Interviewer: The target is a bacterial aminomethyltransferase folate-binding domain-containing protein, and the design is a 73-residue minibinder.

Target: MKSIQRKSPIGFDREPVQKENWDGWEVAISYGTGNGPFLIDLSHRSKWDLQDADLSRFQPFGLTIPGNPGQCVYRKGIIINRMNRTQCAIWHLAGKQPKPPREPAYTETTDGHTLLAVTGKDTLGVMERITNLDLGAPALTPPCLIQGPILHIPCQVVLFSRGGGEATILFSFSRGYGQTMAEALLDSGKDLGLVPGGELDLTIVP

Starting design: MKEKLIIEVELDGDEKRISIKYQEDDEEEDDVFSVSGPASLFTPEELERIYRLIDFYIEIYPDAEVEFRFRRR

This is the structural model for those sequences.
């Protein structure tokens, strides 16, 4: 039972300089020093879908679900993305591993979805090449959720943070597109310096 | 409730492991981050990134007691 290997949908051409086994996942910690921007595979991070006719009945991991579609709540390493009136996604990005919820309204999506981050300098420039979503729009207040296509693939896209010429964009989509998306991103962002990054390259705030 | 943030450095011959652990009350310690490898891989640049991550965890758990552990196996 403990020997079950959990495999990311993504393999980069480069080997990490440091990697670890976290709960059966092989996780890249570092690819060495570099300036980025970084493409980081977070598919090993726990993820849930929560769907119910009345989301106000639920407080995932003690958090209040945001009231309106497009809103996010981030606290202590957990983000909740309000997708629509009856549905939200929950991603564990840092900190203590959450205890899996038992209620049938939750579906664990960890193994069924790819989760990627693009982070660092020129991140918005990289994203402009692969999506028509306006992640630079001044009206957006990070963290916020924008649902739409990246490379014609339906995604949840979170503008997690931006400022000072840097940004962090998280996005999730069906596992089956993982390798294709990663390859297209690295190709499209090559001349902006986009390279693989690991967990040490992810910059998130409390 | 008592929270504890543990930064552990473990040496085993030439191998080094740095982990960040979190504990509530007397429950089991949870590894929230870990990295290991030959000691030569922990350059000053790599350690600086790990130190920034430790600072981040101290900020998200501001009421936690912080403990440093150094172990040689």

How does the binder sit?

Designer: Its third strand runs past target Gln18, Glu20, Trp22 and Ile29. Its helix lies over target Leu200 and the chain's tail, and several side chains gather around target Gly95 and Lys96. All structures and effects here are computed, from comparisons of predicted interfaces, and none is measured. Each candidate is judged against the parent sequence, the best design so far.

Interviewer: What happens with tyrosine in place of Arg49 in the binder's helix?

Designer: Arg49 hydrogen-bonds to target Ser30, rests on Leu200 and forms a salt bridge with Asp201. The replacement is predicted to weaken binding greatly, and no reliable pose emerges. Tyrosine cannot supply the positive charge, which probably matters beside Asp201.

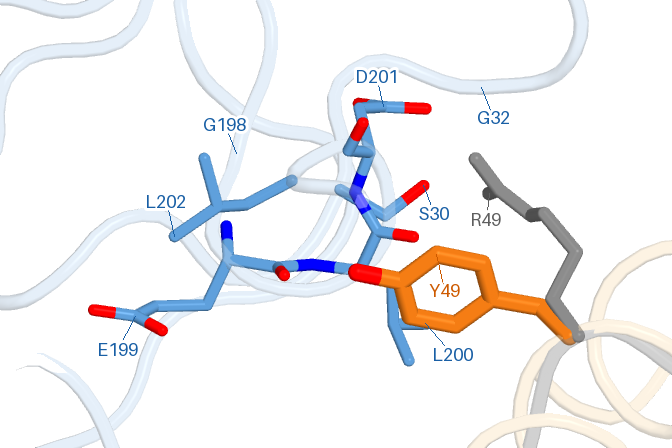
Tyrosine in place of Arg49, overlaid on the parent's pose near target Ser30, Leu200 and Asp201, with the old side chain gray, the new orange and target residues blue. Dashes in these pictures mark polar contacts in a single prediction; a bond that most other predictions lack is treated as absent in the text.

Interviewer: And asparagine in place of Glu3, with tyrosine in place of Phe33?

Designer: Glu3, on the first strand, grazes target Lys76. Phe33, on the third, nestles against target Trp22, Ile29 and Leu200. Predicted binding is much weaker, with no dependable placement. A hydroxyl may suit that greasy patch poorly, but this pair cannot separate the two effects.

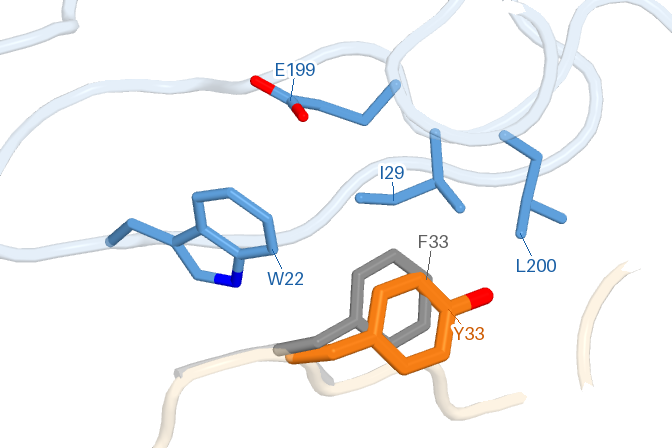
Tyrosine in place of Phe33, overlaid on the parent's pose by target Trp22, Ile29 and Leu200.

Interviewer: What about tryptophan in place of Glu24?

Designer: Glu24, on the second strand, forms a salt bridge with target Lys96. This is predicted to weaken binding sharply, leaving the pose uncertain. A large neutral ring presumably cannot substitute for the charge pair.

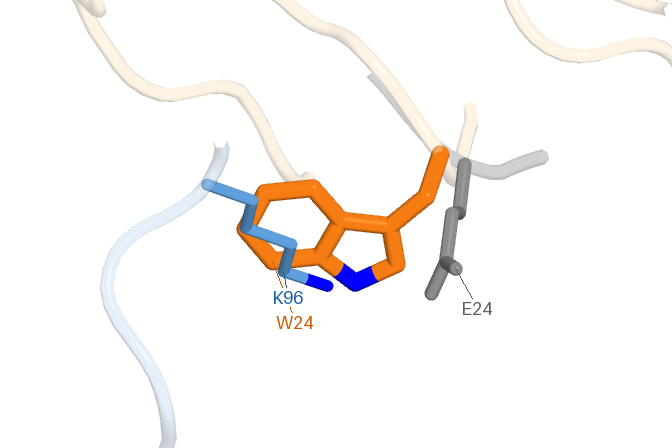
Tryptophan in place of Glu24, overlaid on the parent's pose beside target Lys96.

Interviewer: Take asparagine in place of Arg17 and glutamate in place of Ser36.

Designer: Both strand residues engage target Glu20, Arg17 by a salt bridge and Ser36 by hydrogen bonds, one through the backbone. Binding is expected to weaken severely, and the binder finds no convincing position. Removing a positive charge and adding a negative one near Glu20 could cause repulsion, though neither change is isolated.

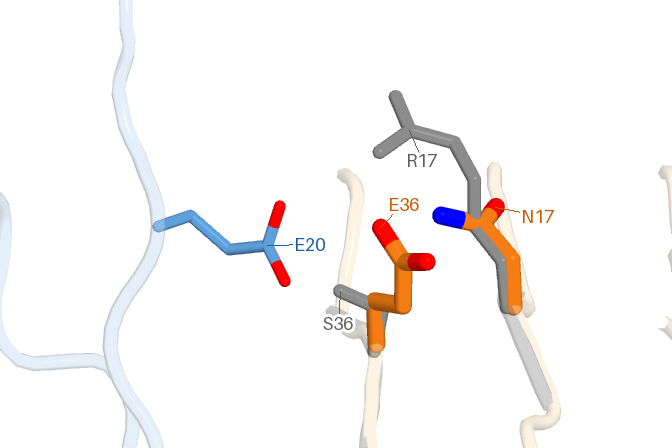
Asparagine in place of Arg17 and glutamate in place of Ser36, overlaid on the parent's pose at target Glu20.

Interviewer: How about glutamate in place of Asp30, with isoleucine in place of Glu46?

Designer: Binder Asp30, on the third strand, lies against target Lys96, while Glu46, in the helix, only brushes target Gln18, Ser30 and Leu200. The pair is predicted to strengthen binding and becomes the parent sequence. Glu30 keeps the Lys96 contact and hydrogen-bonds to the backbone of target Gln97, and Ile46 settles on Leu200. Longer reach and nonpolar packing may both help, even though binder Arg17 loses its salt bridge.

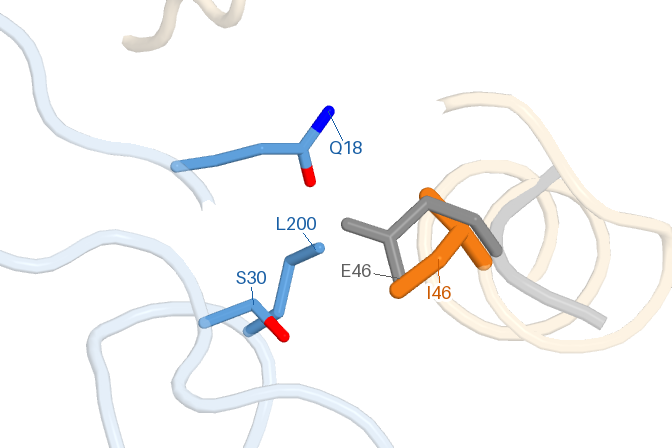
Isoleucine in place of Glu46, near target Gln18, Ser30 and Leu200.

Interviewer: What does tyrosine in place of Phe33 do alone?

Designer: The phenylalanine still contacts target Trp22, Ile29 and Leu200. Modelled binding weakens drastically, without a trustworthy pose. The only addition is a hydroxyl, which suggests the patch lacks room or a polar partner for it.

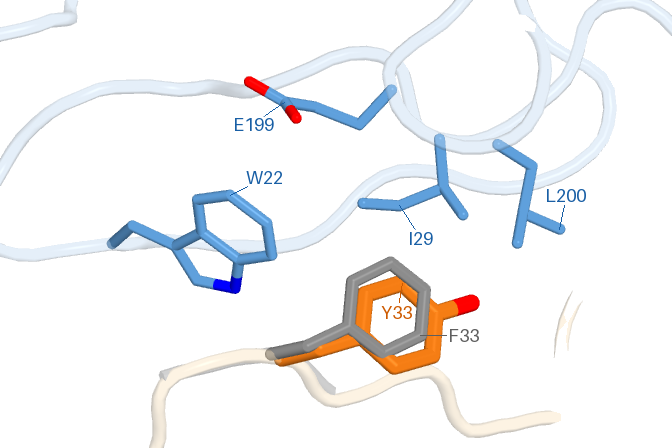
Tyrosine in place of Phe33, superimposed on the parent's pose among target Trp22, Ile29 and Leu200.

Interviewer: And arginine in place of Glu30?

Designer: Glu30 touches target Lys96 and bonds to the Gln97 backbone. The reversal of charge is predicted to weaken binding greatly, and the placement becomes unreliable. Arginine probably repels the lysine, whereas either acidic residue complements it.

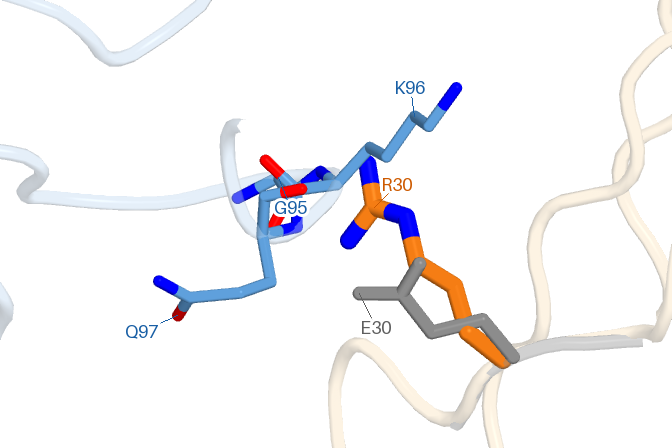
Arginine in place of Glu30, overlaid on the parent's pose near target Lys96 and Gln97.

Interviewer: What of leucine in place of Val32?

Designer: Val32, on the third strand, sits against target Gly95. The prediction is far weaker binding. Leucine touches both Gly95 and Lys96, but binder Ser34 loses its hydrogen bond to target Trp22, and Ser36 its backbone bond to target Glu20. The longer side chain may push the strand out of position.

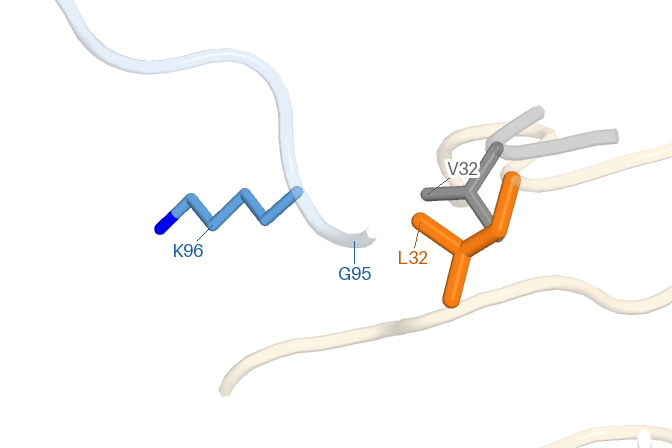
Leucine in place of Val32, beside target Gly95 and Lys96.

Interviewer: And threonine in place of Asp31?

Designer: This third-strand residue has no lasting contact with the target. Predicted binding is essentially unchanged, so the parent sequence stays. Threonine makes no steady contact either, which likely explains the tolerance, although binder Arg17 regains its bridge to target Glu20.

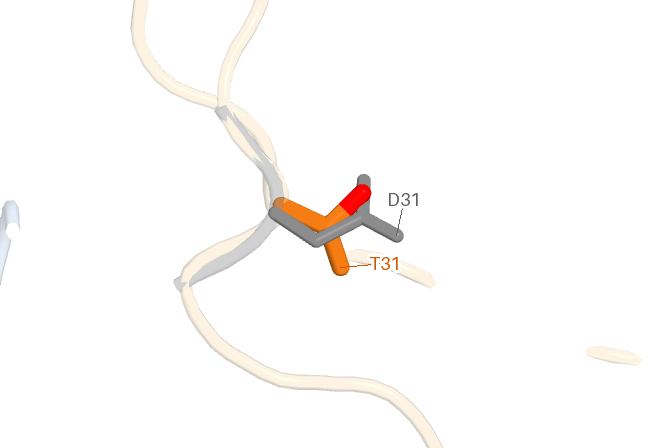
Threonine in place of Asp31, with no target residue close enough to draw.

Interviewer: What happens with lysine in place of Val35?

Designer: Val35, on the same strand, leans on target Gln18 and Ile29. Lysine is predicted to weaken binding substantially. The binder adopts a different pose, with Lys35 hydrogen-bonding to the backbone of target Leu200 and Leu202. A long, charged side chain apparently fits the valine's place poorly.

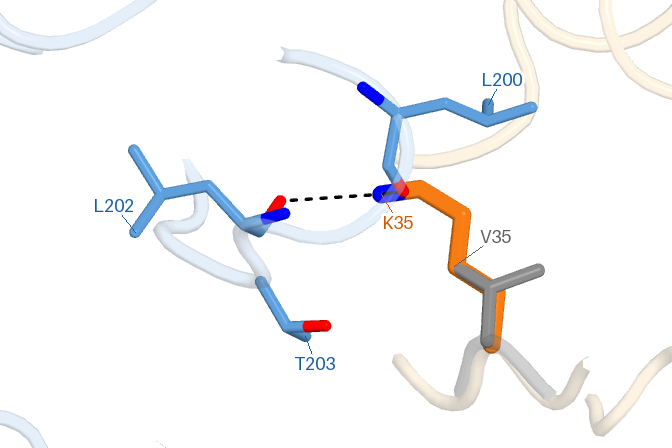
Lysine in place of Val35, with the old binder overlaid on the new pose near target Leu200, Leu202 and Thr203.

Interviewer: Consider tyrosine in place of Phe33 together with aspartate in place of Thr43.

Designer: Phe33 occupies its patch on the target, while Thr43, in a loop, has no steady partner. Once more, computed binding is much weaker and the pose unresolved. Tyrosine alone does this, so we learn only that aspartate does not rescue it.

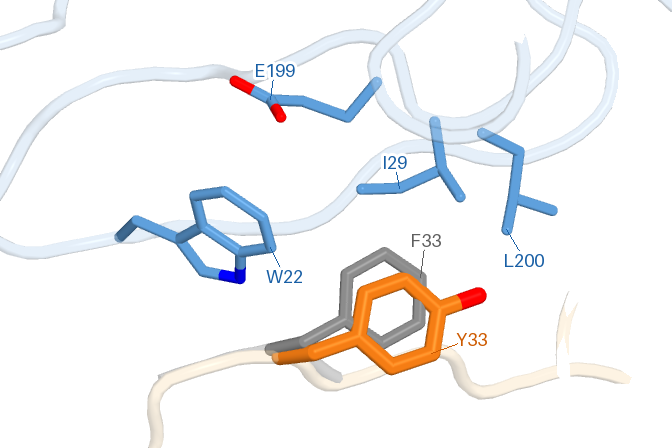
Tyrosine in place of Phe33, laid over the parent's pose next to target Trp22, Ile29 and Leu200.

Interviewer: How does methionine in place of Ile46 fare?

Designer: Ile46 rests on target Leu200. Binding is predicted to stay about level, and isoleucine remains. Methionine keeps that contact and also reaches target Gln18, while binder Ser34 loses a bond to target Glu20. Either nonpolar side chain seems adequate.

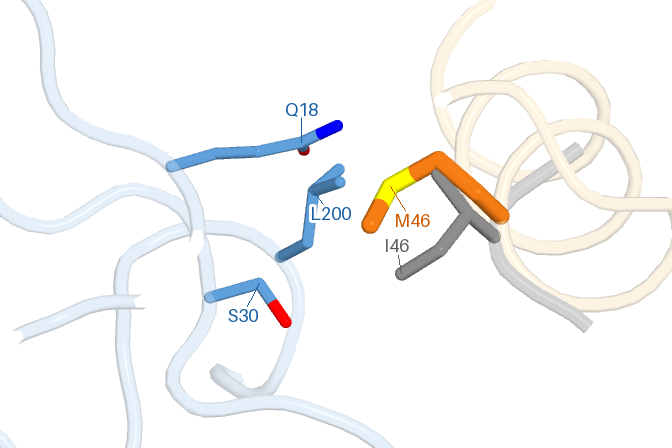
Methionine in place of Ile46, near target Gln18, Ser30 and Leu200.

Interviewer: And methionine in place of Glu24?

Designer: Glu24 pairs with target Lys96. The replacement is predicted to weaken binding heavily, with no credible pose. Flexible methionine fares like bulky tryptophan, which points to the missing negative charge as the common cause.

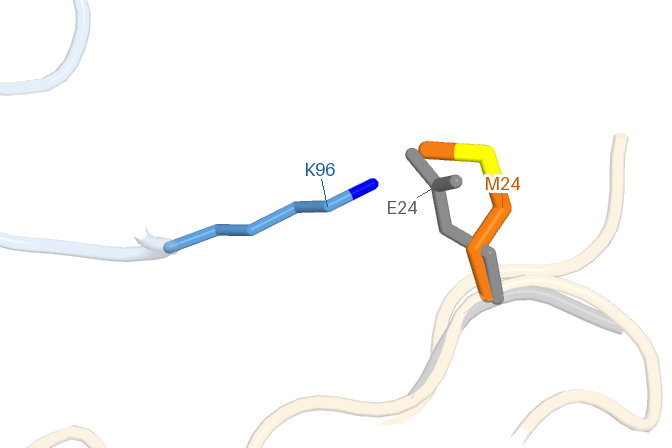
Methionine in place of Glu24, overlaid on the parent's pose beside target Lys96.

Interviewer: What about glutamine in place of Val32?

Designer: The valine touches target Gly95. Expected binding weakens considerably. Glutamine contacts Gly95 and Lys96 and bonds to the latter's backbone, but binder Glu30 loses its bond to target Gln97, and Ser34 those to target Glu20 and Trp22. As with leucine, extra length seems to disturb the strand.

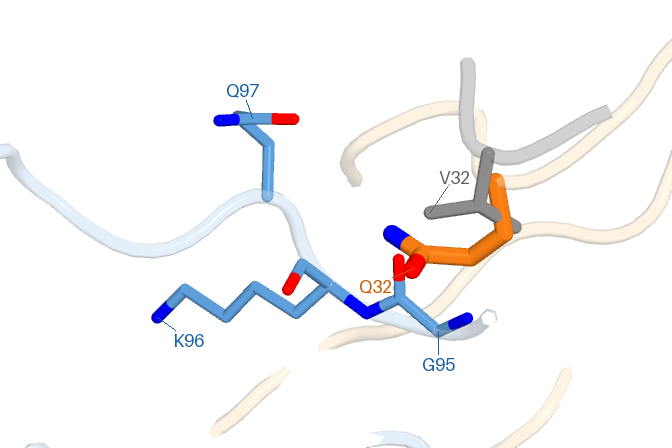
Glutamine in place of Val32, near target Gly95, Lys96 and Gln97.

Interviewer: Take leucine in place of Val32 with glutamate in place of Phe56.

Designer: Val32 meets target Gly95, and Phe56, in the helix, covers target Ala94, Ile204 and Val205. Together the replacements are predicted to weaken binding greatly, and no pose is well supported. Leucine alone is already very costly, so glutamate's effect cannot be judged.

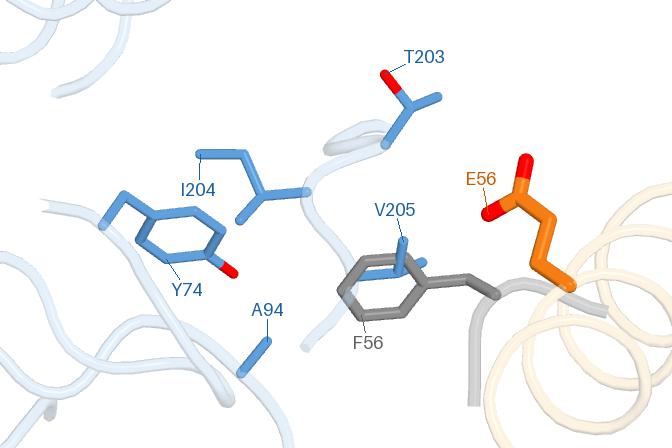
Glutamate in place of Phe56, near target Ala94, Ile204 and Val205.

Interviewer: And leucine in place of Phe33?

Designer: The ring spans target Trp22, Ile29 and Leu200. Leucine is predicted to weaken binding, though less than tyrosine does. It keeps only the Trp22 contact, and neighboring binder Ser34 loses both its hydrogen bonds. Leucine is suitably nonpolar but probably too small to fill the patch.

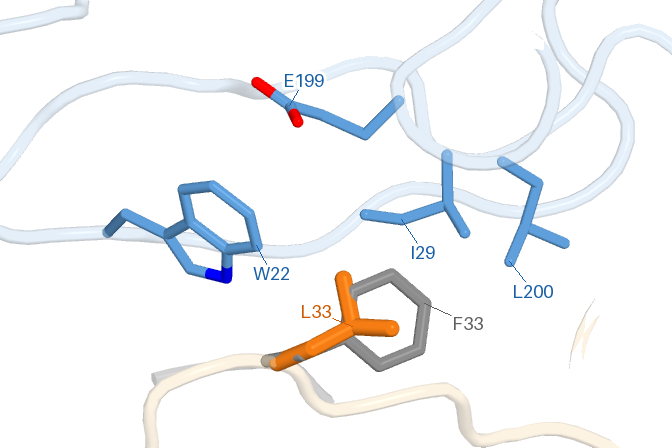
Leucine in place of Phe33, by target Trp22, Ile29 and Leu200.

Interviewer: What does lysine in place of Leu53 do?

Designer: Leu53, in the helix, scarcely reaches target Leu200. Lysine is predicted to strengthen binding and joins the parent sequence. It hydrogen-bonds to the backbone of target Glu199 and Leu202, forms a salt bridge with Glu199 and touches Thr203. Its long arm and charged tip likely reach polar groups that leucine cannot use.

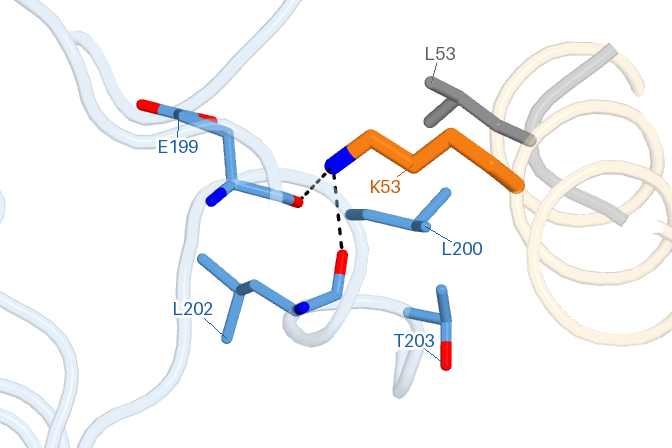
Lysine in place of Leu53, among target Glu199, Leu200, Leu202 and Thr203.

Interviewer: And glutamate in place of Phe56 on this parent sequence?

Designer: Phe56 now contacts target Ala94, Thr203, Ile204 and Val205. Predicted binding strengthens, and the replacement is kept. Glutamate retains only Ile204 and Val205. Binder Ser34 recovers a bond to target Trp22, while Lys53 trades its salt bridge and Thr203 contact for packing on Leu200. These contacts do not clearly explain the gain. The earlier pairing with leucine probably suffered from that leucine, though it also lacked Lys53.

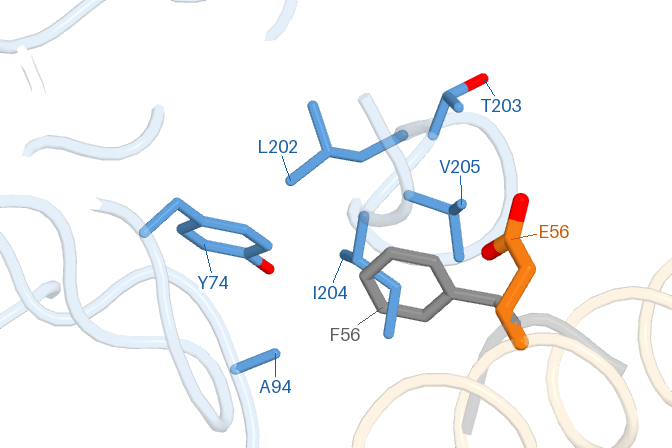
Glutamate in place of Phe56, near target Thr203, Ile204 and Val205.

Interviewer: Which design comes out best overall?

Designer: That candidate, carrying Glu30, Ile46, Lys53 and Glu56. Its modelled interface is confident, and it is predicted to bind far more strongly than the starting design.

Final design: MKEKLIIEVELDGDEKRISIKYQEDDEEEEDVFSVSGPASLFTPEILERIYRKIDEYIEIYPDAEVEFRFRRR

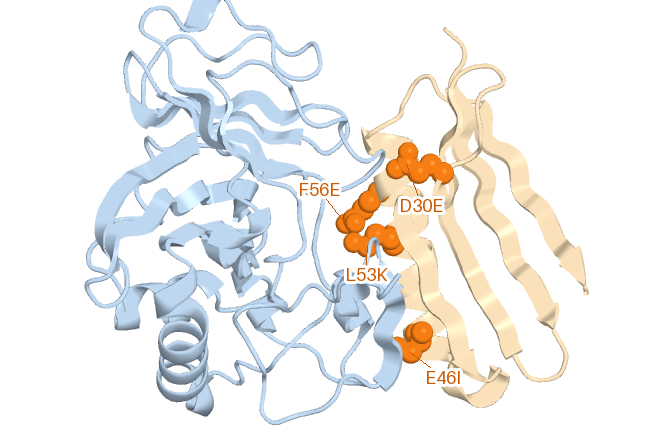
The whole final complex, with the target pale blue, the binder pale orange and side chains that differ from the start as orange spheres.

Interviewer: So what does this target want from a binder?

Designer: The predictions favor a closely fitted third strand, with phenylalanine at binder position 33 against target Trp22 and Leu200, compact valines at 32 and 35, and serines at 34 and 36 bonding to target Glu20. They favor acidic residues at binder 24 and 30, around target Lys96. On the helix, they favor arginine at 49 for target Asp201 and lysine at 53 for the backbone of target Glu199 and Leu202. Isoleucine or methionine serves at 46, over target Leu200, and glutamate is preferred to phenylalanine at 56, at least alongside Lys53.

They argue against a hydroxyl or a smaller side chain at 33, longer residues at 32, lysine at 35, losing the charge at 24 or 49, and reversing it at 30. A new contact seems to be worth little if it costs the strand its fit.